Mutating a nanobody against a fish C-type lectin domain

The target is a C-type lectin domain-containing protein from Poeciliinae, a group of livebearing fishes, and the binder is a nanobody.

Target sequence: MKTVTALLFFGAFLALNEAADPEVQPDDPVPDVIYQSADLMMSKISCPVGWSGFGNRCFRYFGTVKTWARAERHCLSLGAQLASVHSLLEHHQIQNLISESGGGDQETWIGASDAEENSFWFWSDGRVFQFTNWCSGQPDNLGAKQHCVLMNHSANKCWNDEQCTFNRPYVCVKKL

Starting nanobody: EVQLVESGGGLVQAGGSLRLSCVASGIGASVDNMAWYRQPPGNERDWVATILLSITLYADSVKGRFTVSRDNAKNTLYLQMNSLEPEDTATYYCWDLRRAIWGQGTLVTVSS

Co-folded model of the target and the binder:
């Protein structure tokens, strides 16, 4: 509780210490474990064609606009989910991906929702929702209808909650 | 432990220029993946610019006026600020994107 609160604004993410984690255990499957470990060290392991790698995950921007649910369904059809974001580094890496993919700085769906219970945010890929990059005054749940998360909001390109039925481009993520 | 120290802030007239520096020191220090943020008086921190290896990104309000760069040999991040406006008045912070640490900040005051 208190560590999550301390991380909301300018949190030094103790989770960033995970980038310096020990080597993989000897019993892991060799090809997959080697690629995951090497991807952190070599940065030359590539994702499938059309996907961009950051750490052990592959990301792809889609400029076609969809509601949040339809965007998630499309990600699922590709073996992916709407992207979860776990550090400022990942946020800016995804921001660059959107720009390089022809999306400029457009508002873009990411995989967080509190539609199940207001103020209880979940990533659609099942990862823990701790890191945030909310714009000032957000989330505000305007009109009690905003239950999905955009990135690239405002001049600061931070996060905003928005009505899940609006159409936006989106980013999918899958494990490498 | 890595530490970040900003410098180069000060008072400047509108239309002027400043160059900020952020020196990273300590074992394992690097400036490969860095950002600049600023905190205007009485406000929250706003994103200014990011450098990811060779890629640069800028907030709308500074595009074309500010340039982020670095010198890896000196472990130093730079922010060149041109055509300064009073709205650029803020404490400027560098941020290490991989280590999640802030610098101490350097104050920039732009007078009209």
């Amino acid at each position: 509780m208190k560590t999550v609160t301390a991380l909301l604004f300018f949190g030094a993410f103790l989770a960033l210490n995970e980038a310096a984690d020990p080597e993989v255990q000897p019993d892991d499957p060799v090809p997959d474990v080697i690629y995951q470990s090497a991807d952190l060290m070599m940065s030359k392991i590539s994702c499938p064609v059309g996907w961009s790698g950051f750490g052990n995950r592959c990301f792809r921007y889609f400029g076609t606009v969809k509601t949040w649910a339809r965007a998630e369904r499309h990600c699922l059809s590709l073996g992916a989910q709407l992207a979860s974001v776990h550090s400022l580094l990942e946020h800016h890496q995804i921001q660059n991906l959107i720009s390089e993919s022809g999306g400029g700085d457009q508002e873009t769906w990411i995989g967080a929702s509190d539609a199940e219970e207001n103020s209880f945010w979940f990533w659609s890929d099942g990862r823990v929702f701790q890191f945030t990059n909310w714009c000032s005054g957000q989330p505000d749940n305007l009109g009690a209808k905003q239950h999905c998360v955009l990135m690239n909001h405002s001049a600061n390109k931070c996060w905003n909650d928005e009505q899940c039925t609006f159409n936006r481009p989106y980013v999918c993520v899958k494990k490498l | 432990e890595v530490q970040l120290v900003e410098s180069g802030g000060g008072l400047v007239q509108a239309g002027g220029s400043l160059r900020l520096s952020c020196v990273a020191s300590g074992i394992g220090a690097s400036v490969d993946n860095m950002a600049w943020y600023r905190q205007p008086p009485g406000n929250e921190r706003d994103w200014v610019a990011t450098i990811l290896l060779s890629i640069t990104l800028y907030a709308d309000s500074v595009k074309g006026r500010f340039t982020v760069s670095r010198d890896n040999a000196k472990n130093t991040l730079y922010l060149q600020m041109n055509s300064l406006e009073p709205e650029d008045t803020a404490t400027y912070y560098c941020w290490d994107l991989r280590r999640a640490i802030w610098g101490q900040g350097t104050l920039v005051t732009v007078s009209s």

The site centers on a target helix that presents hydrophobic Leu88 and Leu89, followed by the more polar His92, Gln93, Gln95 and Asn96. Residues are numbered sequentially along each chain, not by an antibody scheme. All structures here are computed, and every outcome is a prediction rather than a measurement. Each mutation is made in the template, meaning the best nanobody so far.

The first mutant has tyrosine in place of Leu57, a CDR2 residue lying against the target's Gln95 and Asn96. Compared with the template, it ranks far lower for predicted binding. The model cannot place it reliably, so its contacts are unknown, but the ring may be too bulky here.

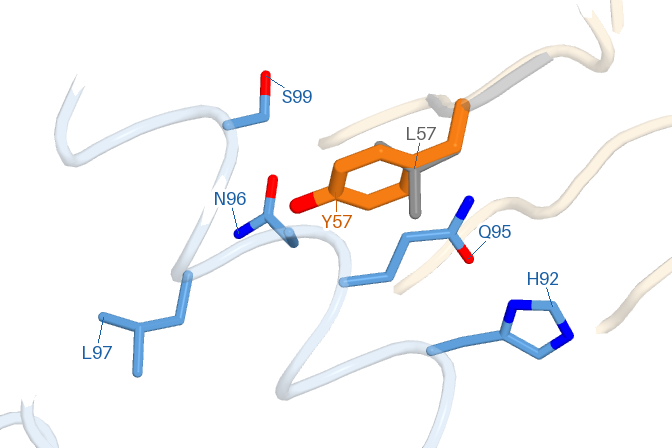
Tyrosine (orange) in place of Leu57 (gray), overlaid on the template pose, with target residues including Gln95 and Asn96 in blue. Here and below, any dashes link polar atoms that lie close in one sampled model; the text counts only contacts that most of the models share.

Next comes arginine in place of Leu52, which rests on the target's His92 and Gln93 from CDR2. This mutation would probably compromise binding severely. No dependable pose emerges; a long, charged side chain may be a poor substitute for compact nonpolar packing.

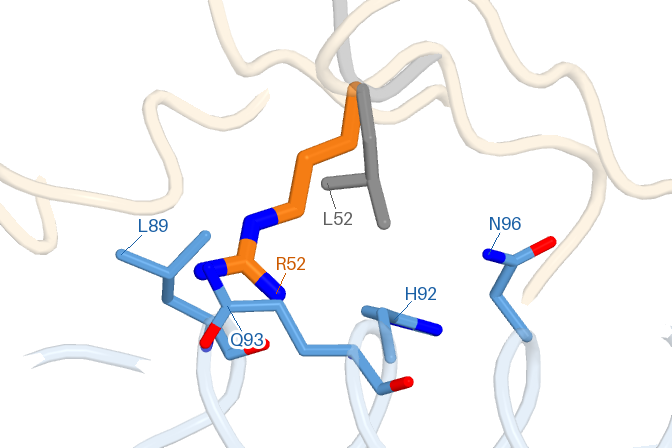
Arginine in place of Leu52, overlaid near target His92 and Gln93.

Another CDR2 mutant has glutamine in place of Thr50, which both touches and hydrogen-bonds to the target's His92. It is expected to bind far less avidly than the template. Its placement is uncertain. Glutamine can also form hydrogen bonds, but its longer reach may overshoot the histidine.

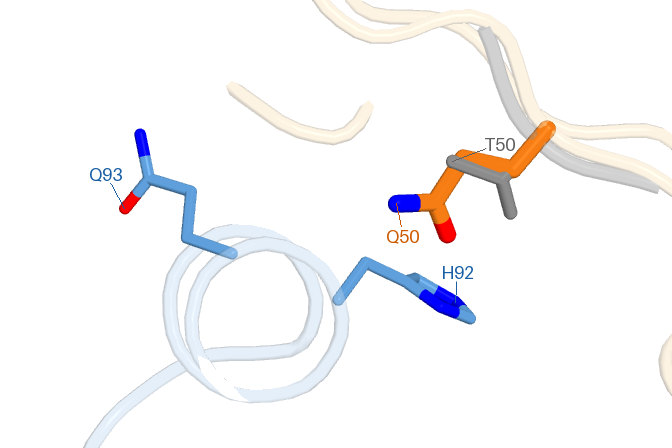
Glutamine in place of Thr50, overlaid near target His92 and Gln93.

Phenylalanine in place of Ile55 alters the CDR2 contact with the target's Asn96. The mutant is dropped, since it is predicted to bind worse. No trustworthy contacts are available, though a flat ring may fit less well than branched isoleucine.

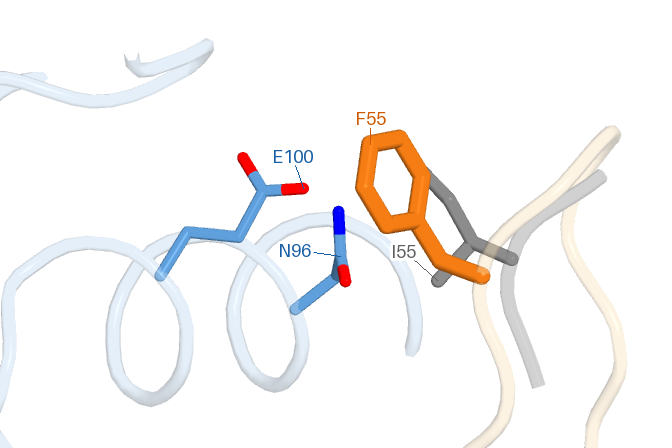
Phenylalanine in place of Ile55, with target Asn96 and Glu100.

In CDR3, valine in place of Leu97 shortens a side chain nestled against the target's Leu88 and Leu89. Its computed binding ranks far below the template's. The pose is unresolved; valine perhaps cannot reach both leucines.

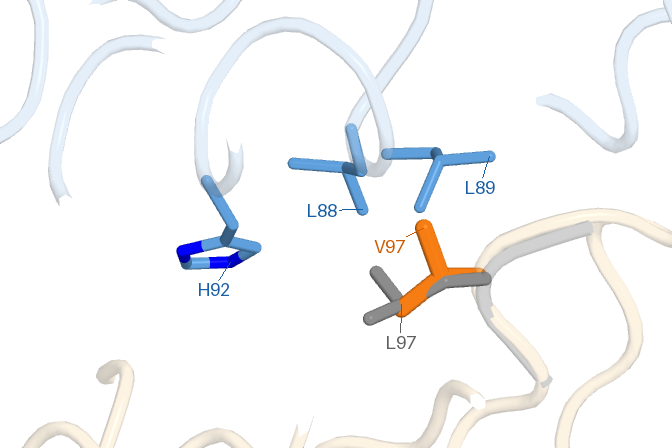
Valine in place of Leu97, overlaid near target Leu88, Leu89 and His92.

Glycine in place of Leu97 removes the side chain meeting those two target leucines altogether. Binding would probably suffer greatly. The model finds no convincing arrangement, plausibly because hydrophobic contact is lost and the loop becomes more flexible.

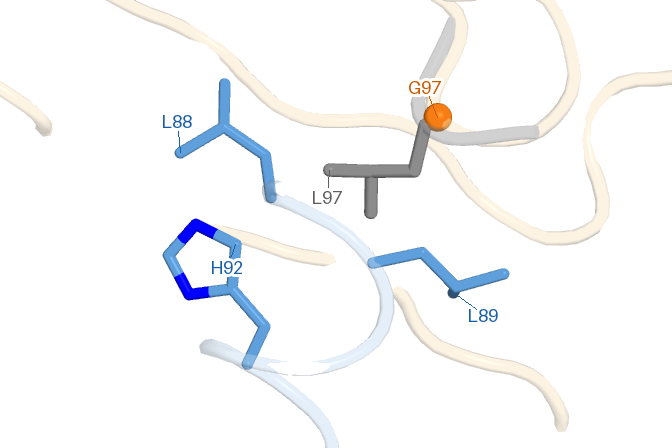
Glycine in place of Leu97, overlaid near target Leu88, Leu89 and His92.

Tryptophan in place of Thr50 exchanges the small partner of the target's His92 for a double ring. This nanobody is expected to bind much less avidly. It has no reliable pose, and taken with glutamine, the result suggests that space here is limited.

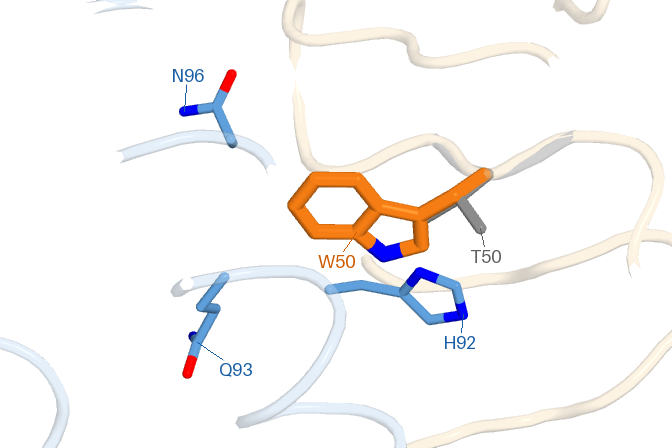
Tryptophan in place of Thr50, overlaid near target His92, Gln93 and Asn96.

Tyrosine in place of Thr50 offers the target's His92 a different hydroxyl group. It is discarded, with far weaker predicted binding. The complex is again uncertain, but a hydroxyl at the end of a ring is unlikely to sit where threonine's does.

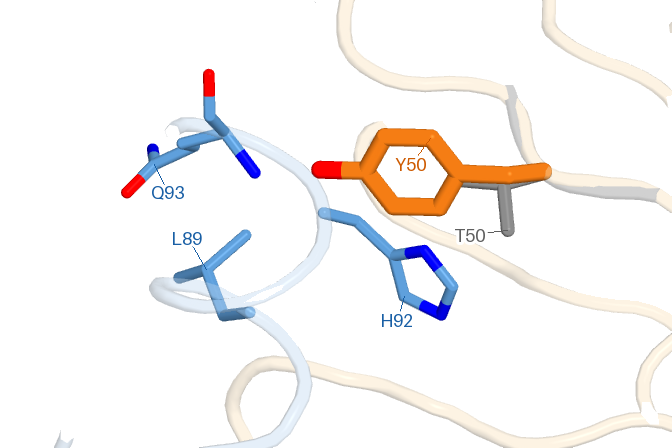
Tyrosine in place of Thr50, overlaid near target Leu89, His92 and Gln93.

Isoleucine in place of Leu97 moves the branch point of the side chain touching the target's Leu88 and Leu89. The mutant ranks far beneath the template in modelled binding and cannot be placed with confidence. Since the two residues are isomers, shape seems to matter beyond hydrophobicity.

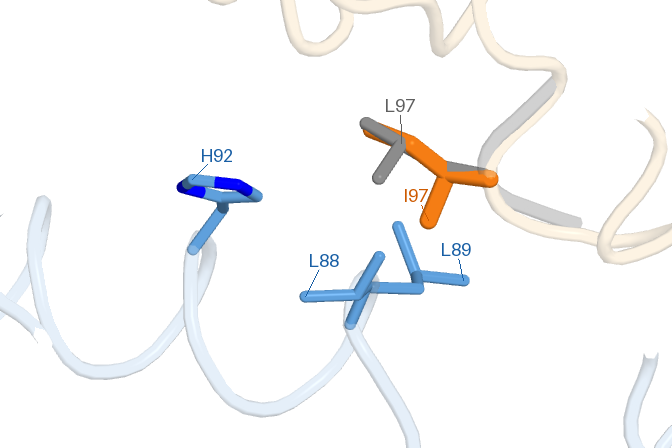
Isoleucine in place of Leu97, overlaid near target Leu88, Leu89 and His92.

Leucine in place of Ile55 makes the reverse exchange, against the target's Asn96. Binding would probably be badly impaired. No clear pose results. Both leucine and phenylalanine lack isoleucine's branch next to the backbone, which may help shape this part of CDR2.

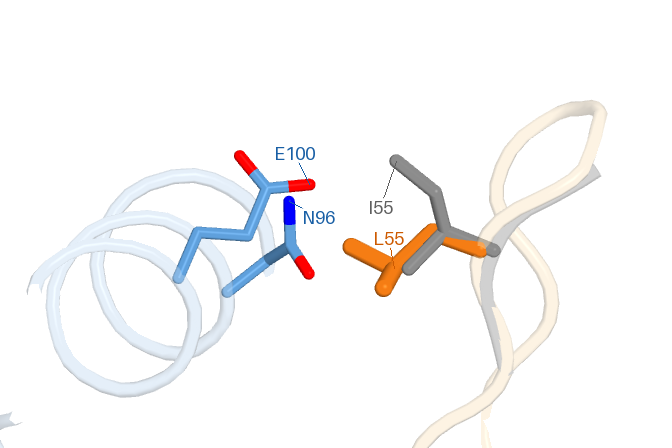
Leucine in place of Ile55, overlaid near target Asn96 and Glu100.

Tyrosine in place of Leu97 brings an aromatic ring to the contact with the target's leucine pair. The prediction is much less avid binding than the template's. Its contacts cannot be established, but the rigid ring may not fit where leucine does.

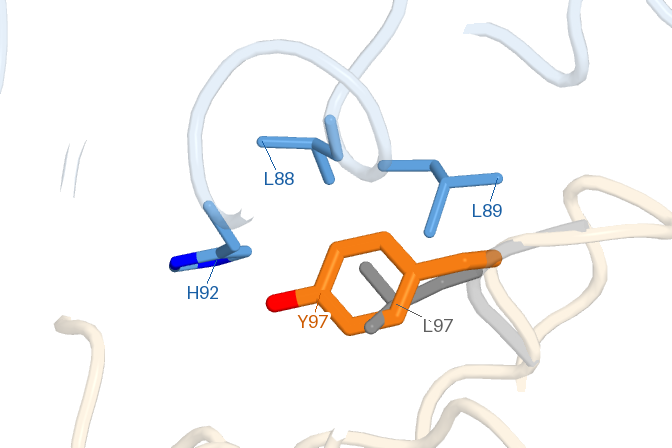
Tyrosine in place of Leu97, overlaid near target Leu88, Leu89 and His92.

Glycine in place of Leu53 changes a CDR2 residue with no consistent target contact. This mutant is predicted to bind better and is kept as the new template. Glycine makes no steady contact either, so contacts at this position do not explain the gain. The pose does shift, and a freer backbone might let the neighboring residues settle more comfortably.

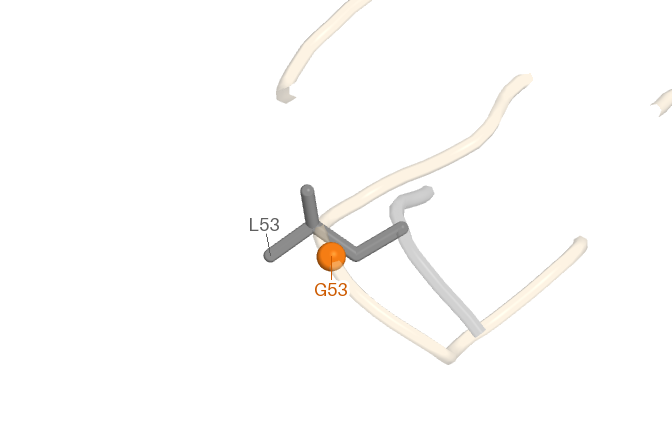
Glycine in place of Leu53, with no target residue close enough to draw.

In CDR1, tyrosine in place of Asn33 enlarges a residue that now only grazes the target's Leu89. Binding would probably improve, and Tyr33 joins Gly53 in the template. The ring lies against Leu89, while the nanobody's Arg98 loses its contact with that leucine. An aromatic face presumably covers this hydrophobic side chain better than a small polar amide does.

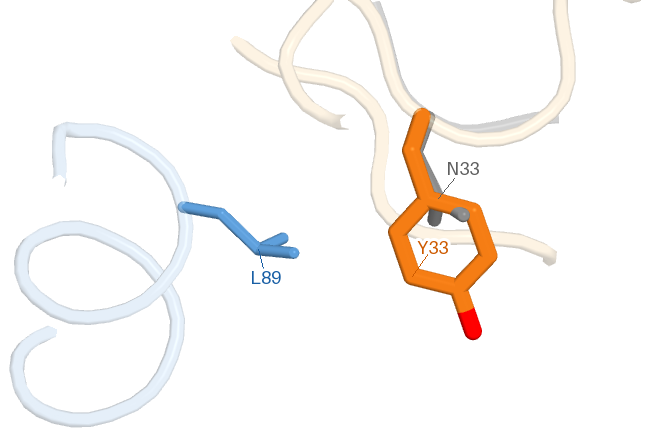
Tyrosine in place of Asn33, with target Leu89.

Asparagine in place of Ala35 changes a CDR1 residue that has no regular contact with the target. It ranks far lower than the template for predicted binding. With no credible pose, contacts offer no explanation; a larger polar group might disturb the nanobody's own packing.

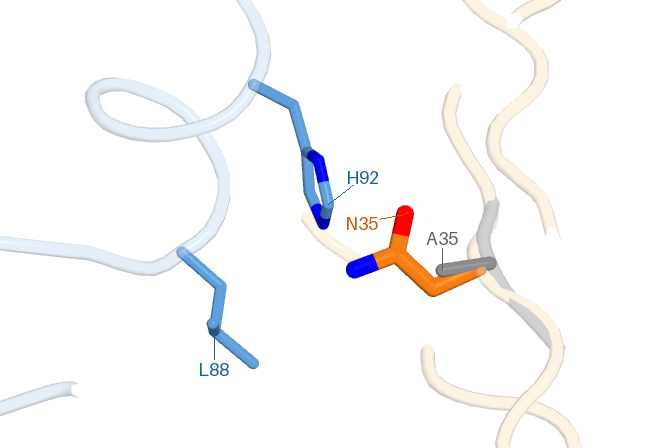
Asparagine in place of Ala35, overlaid near target Leu88 and His92.

Valine in place of Trp95 shrinks a nanobody CDR3 residue that leans on the target's Leu88. The mutant is expected to bind far more avidly and becomes the template. Yet valine only brushes Leu88. The nanobody also loses the packing of Trp47 against target Asn156 and of Leu57 against target His92, along with a backbone hydrogen bond from Asp60 to target Ala155. These losses cannot account for the gain. One possibility is that tryptophan crowds its neighbors and valine relieves the strain.

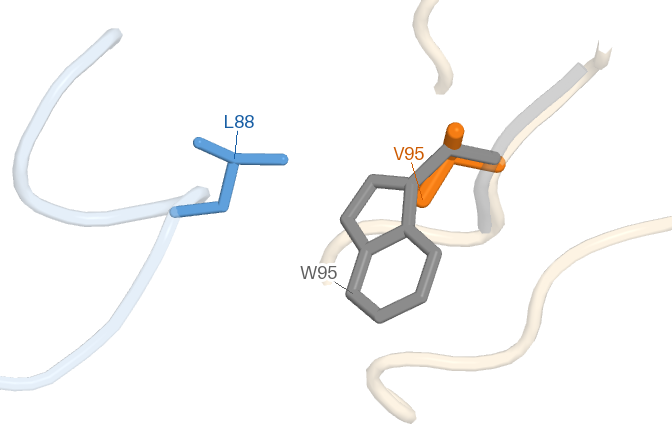
Valine in place of Trp95, with target Leu88.

Phenylalanine in place of Leu97 alters a residue that now touches the target's His92 as well as Leu88 and Leu89. It is rejected, with far worse computed binding. The pose is doubtful. Phenylalanine has no hydroxyl, so the ring itself is a likely difficulty for both aromatic replacements.

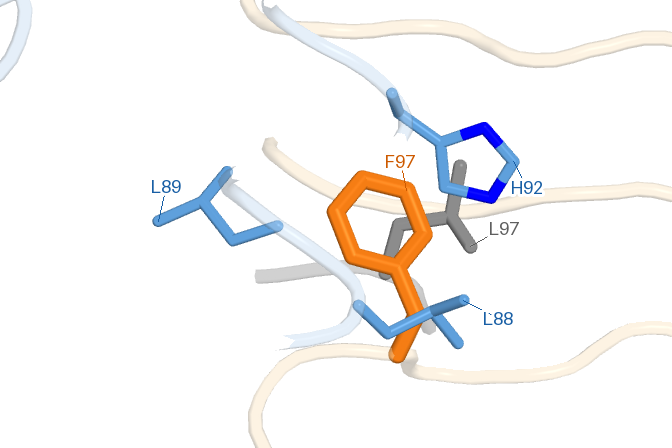
Phenylalanine in place of Leu97, with target Leu88, Leu89 and His92.

Phenylalanine in place of Tyr33 removes the hydroxyl from the ring covering the target's Leu89. Mutant and template rank about equally for predicted binding, and tyrosine stays. Phenylalanine makes the same contact, suggesting that the ring supplies the benefit.

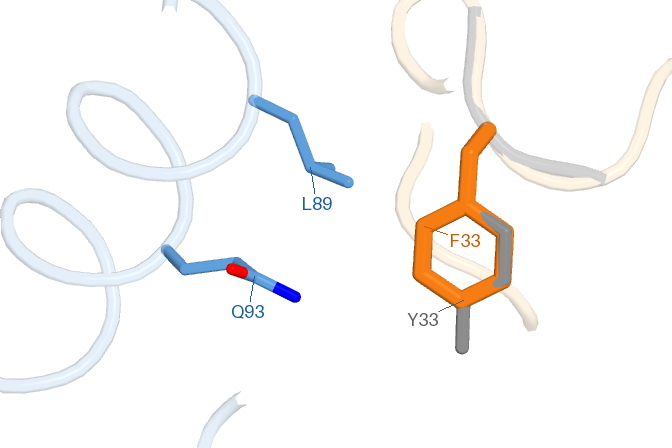
Phenylalanine in place of Tyr33, with the template overlaid on the mutant pose near target Leu89 and Gln93.

Glutamate in place of Leu52 puts a negative charge at the contact with the target's His92 and Gln93. Binding would probably be greatly weakened, and the template stands. The model gives no secure placement. Since arginine also fares poorly, this position appears to prefer a nonpolar group to either charge.

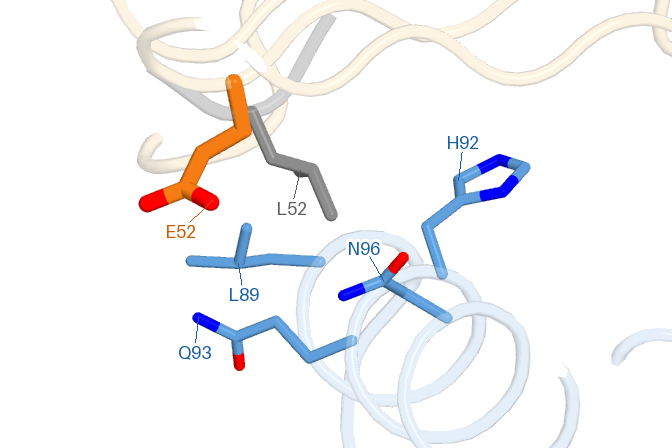
Glutamate in place of Leu52, overlaid near target His92 and Gln93.

The best design therefore carries Tyr33, Gly53 and Val95. It ranks far above the starting nanobody for predicted binding, and its interface is modelled with confidence.

Final nanobody: EVQLVESGGGLVQAGGSLRLSCVASGIGASVDYMAWYRQPPGNERDWVATILGSITLYADSVKGRFTVSRDNAKNTLYLQMNSLEPEDTATYYCVDLRRAIWGQGTLVTVSS

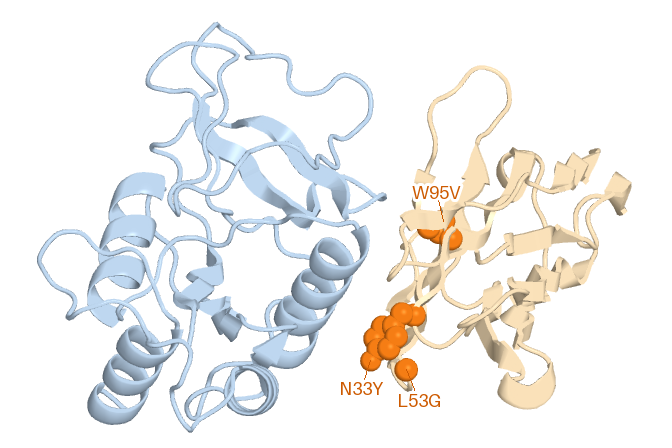
The final complex, with the target pale blue, the nanobody pale orange and the mutated side chains as orange spheres.

Against this target, the predictions favor closely fitted hydrophobic cover for its Leu88 and Leu89, supplied by an aromatic ring at nanobody position 33 and by leucine at 97, where smaller, differently branched and aromatic replacements all fare much worse. Along the rest of the helix, they favor the nanobody's small, hydrogen-bonding Thr50 at target His92, together with aliphatic Leu52, Ile55 and Leu57. The framework adds modelled contacts that no mutant tests: Tyr37 hydrogen-bonds to target His92, Trp47 lies against target His92, Gln95 and Lys157, Asp46 hydrogen-bonds to target Asn156, and Asp60 forms a salt bridge with target Lys157.

In the nanobody, the predictions disfavor larger residues at 50, charge at 52, rings at 55 and 57, leucine at 55 and asparagine at 35. They favor less bulk beside the main contacts, with glycine at 53 and valine at 95, even though these residues make little or no contact with the target.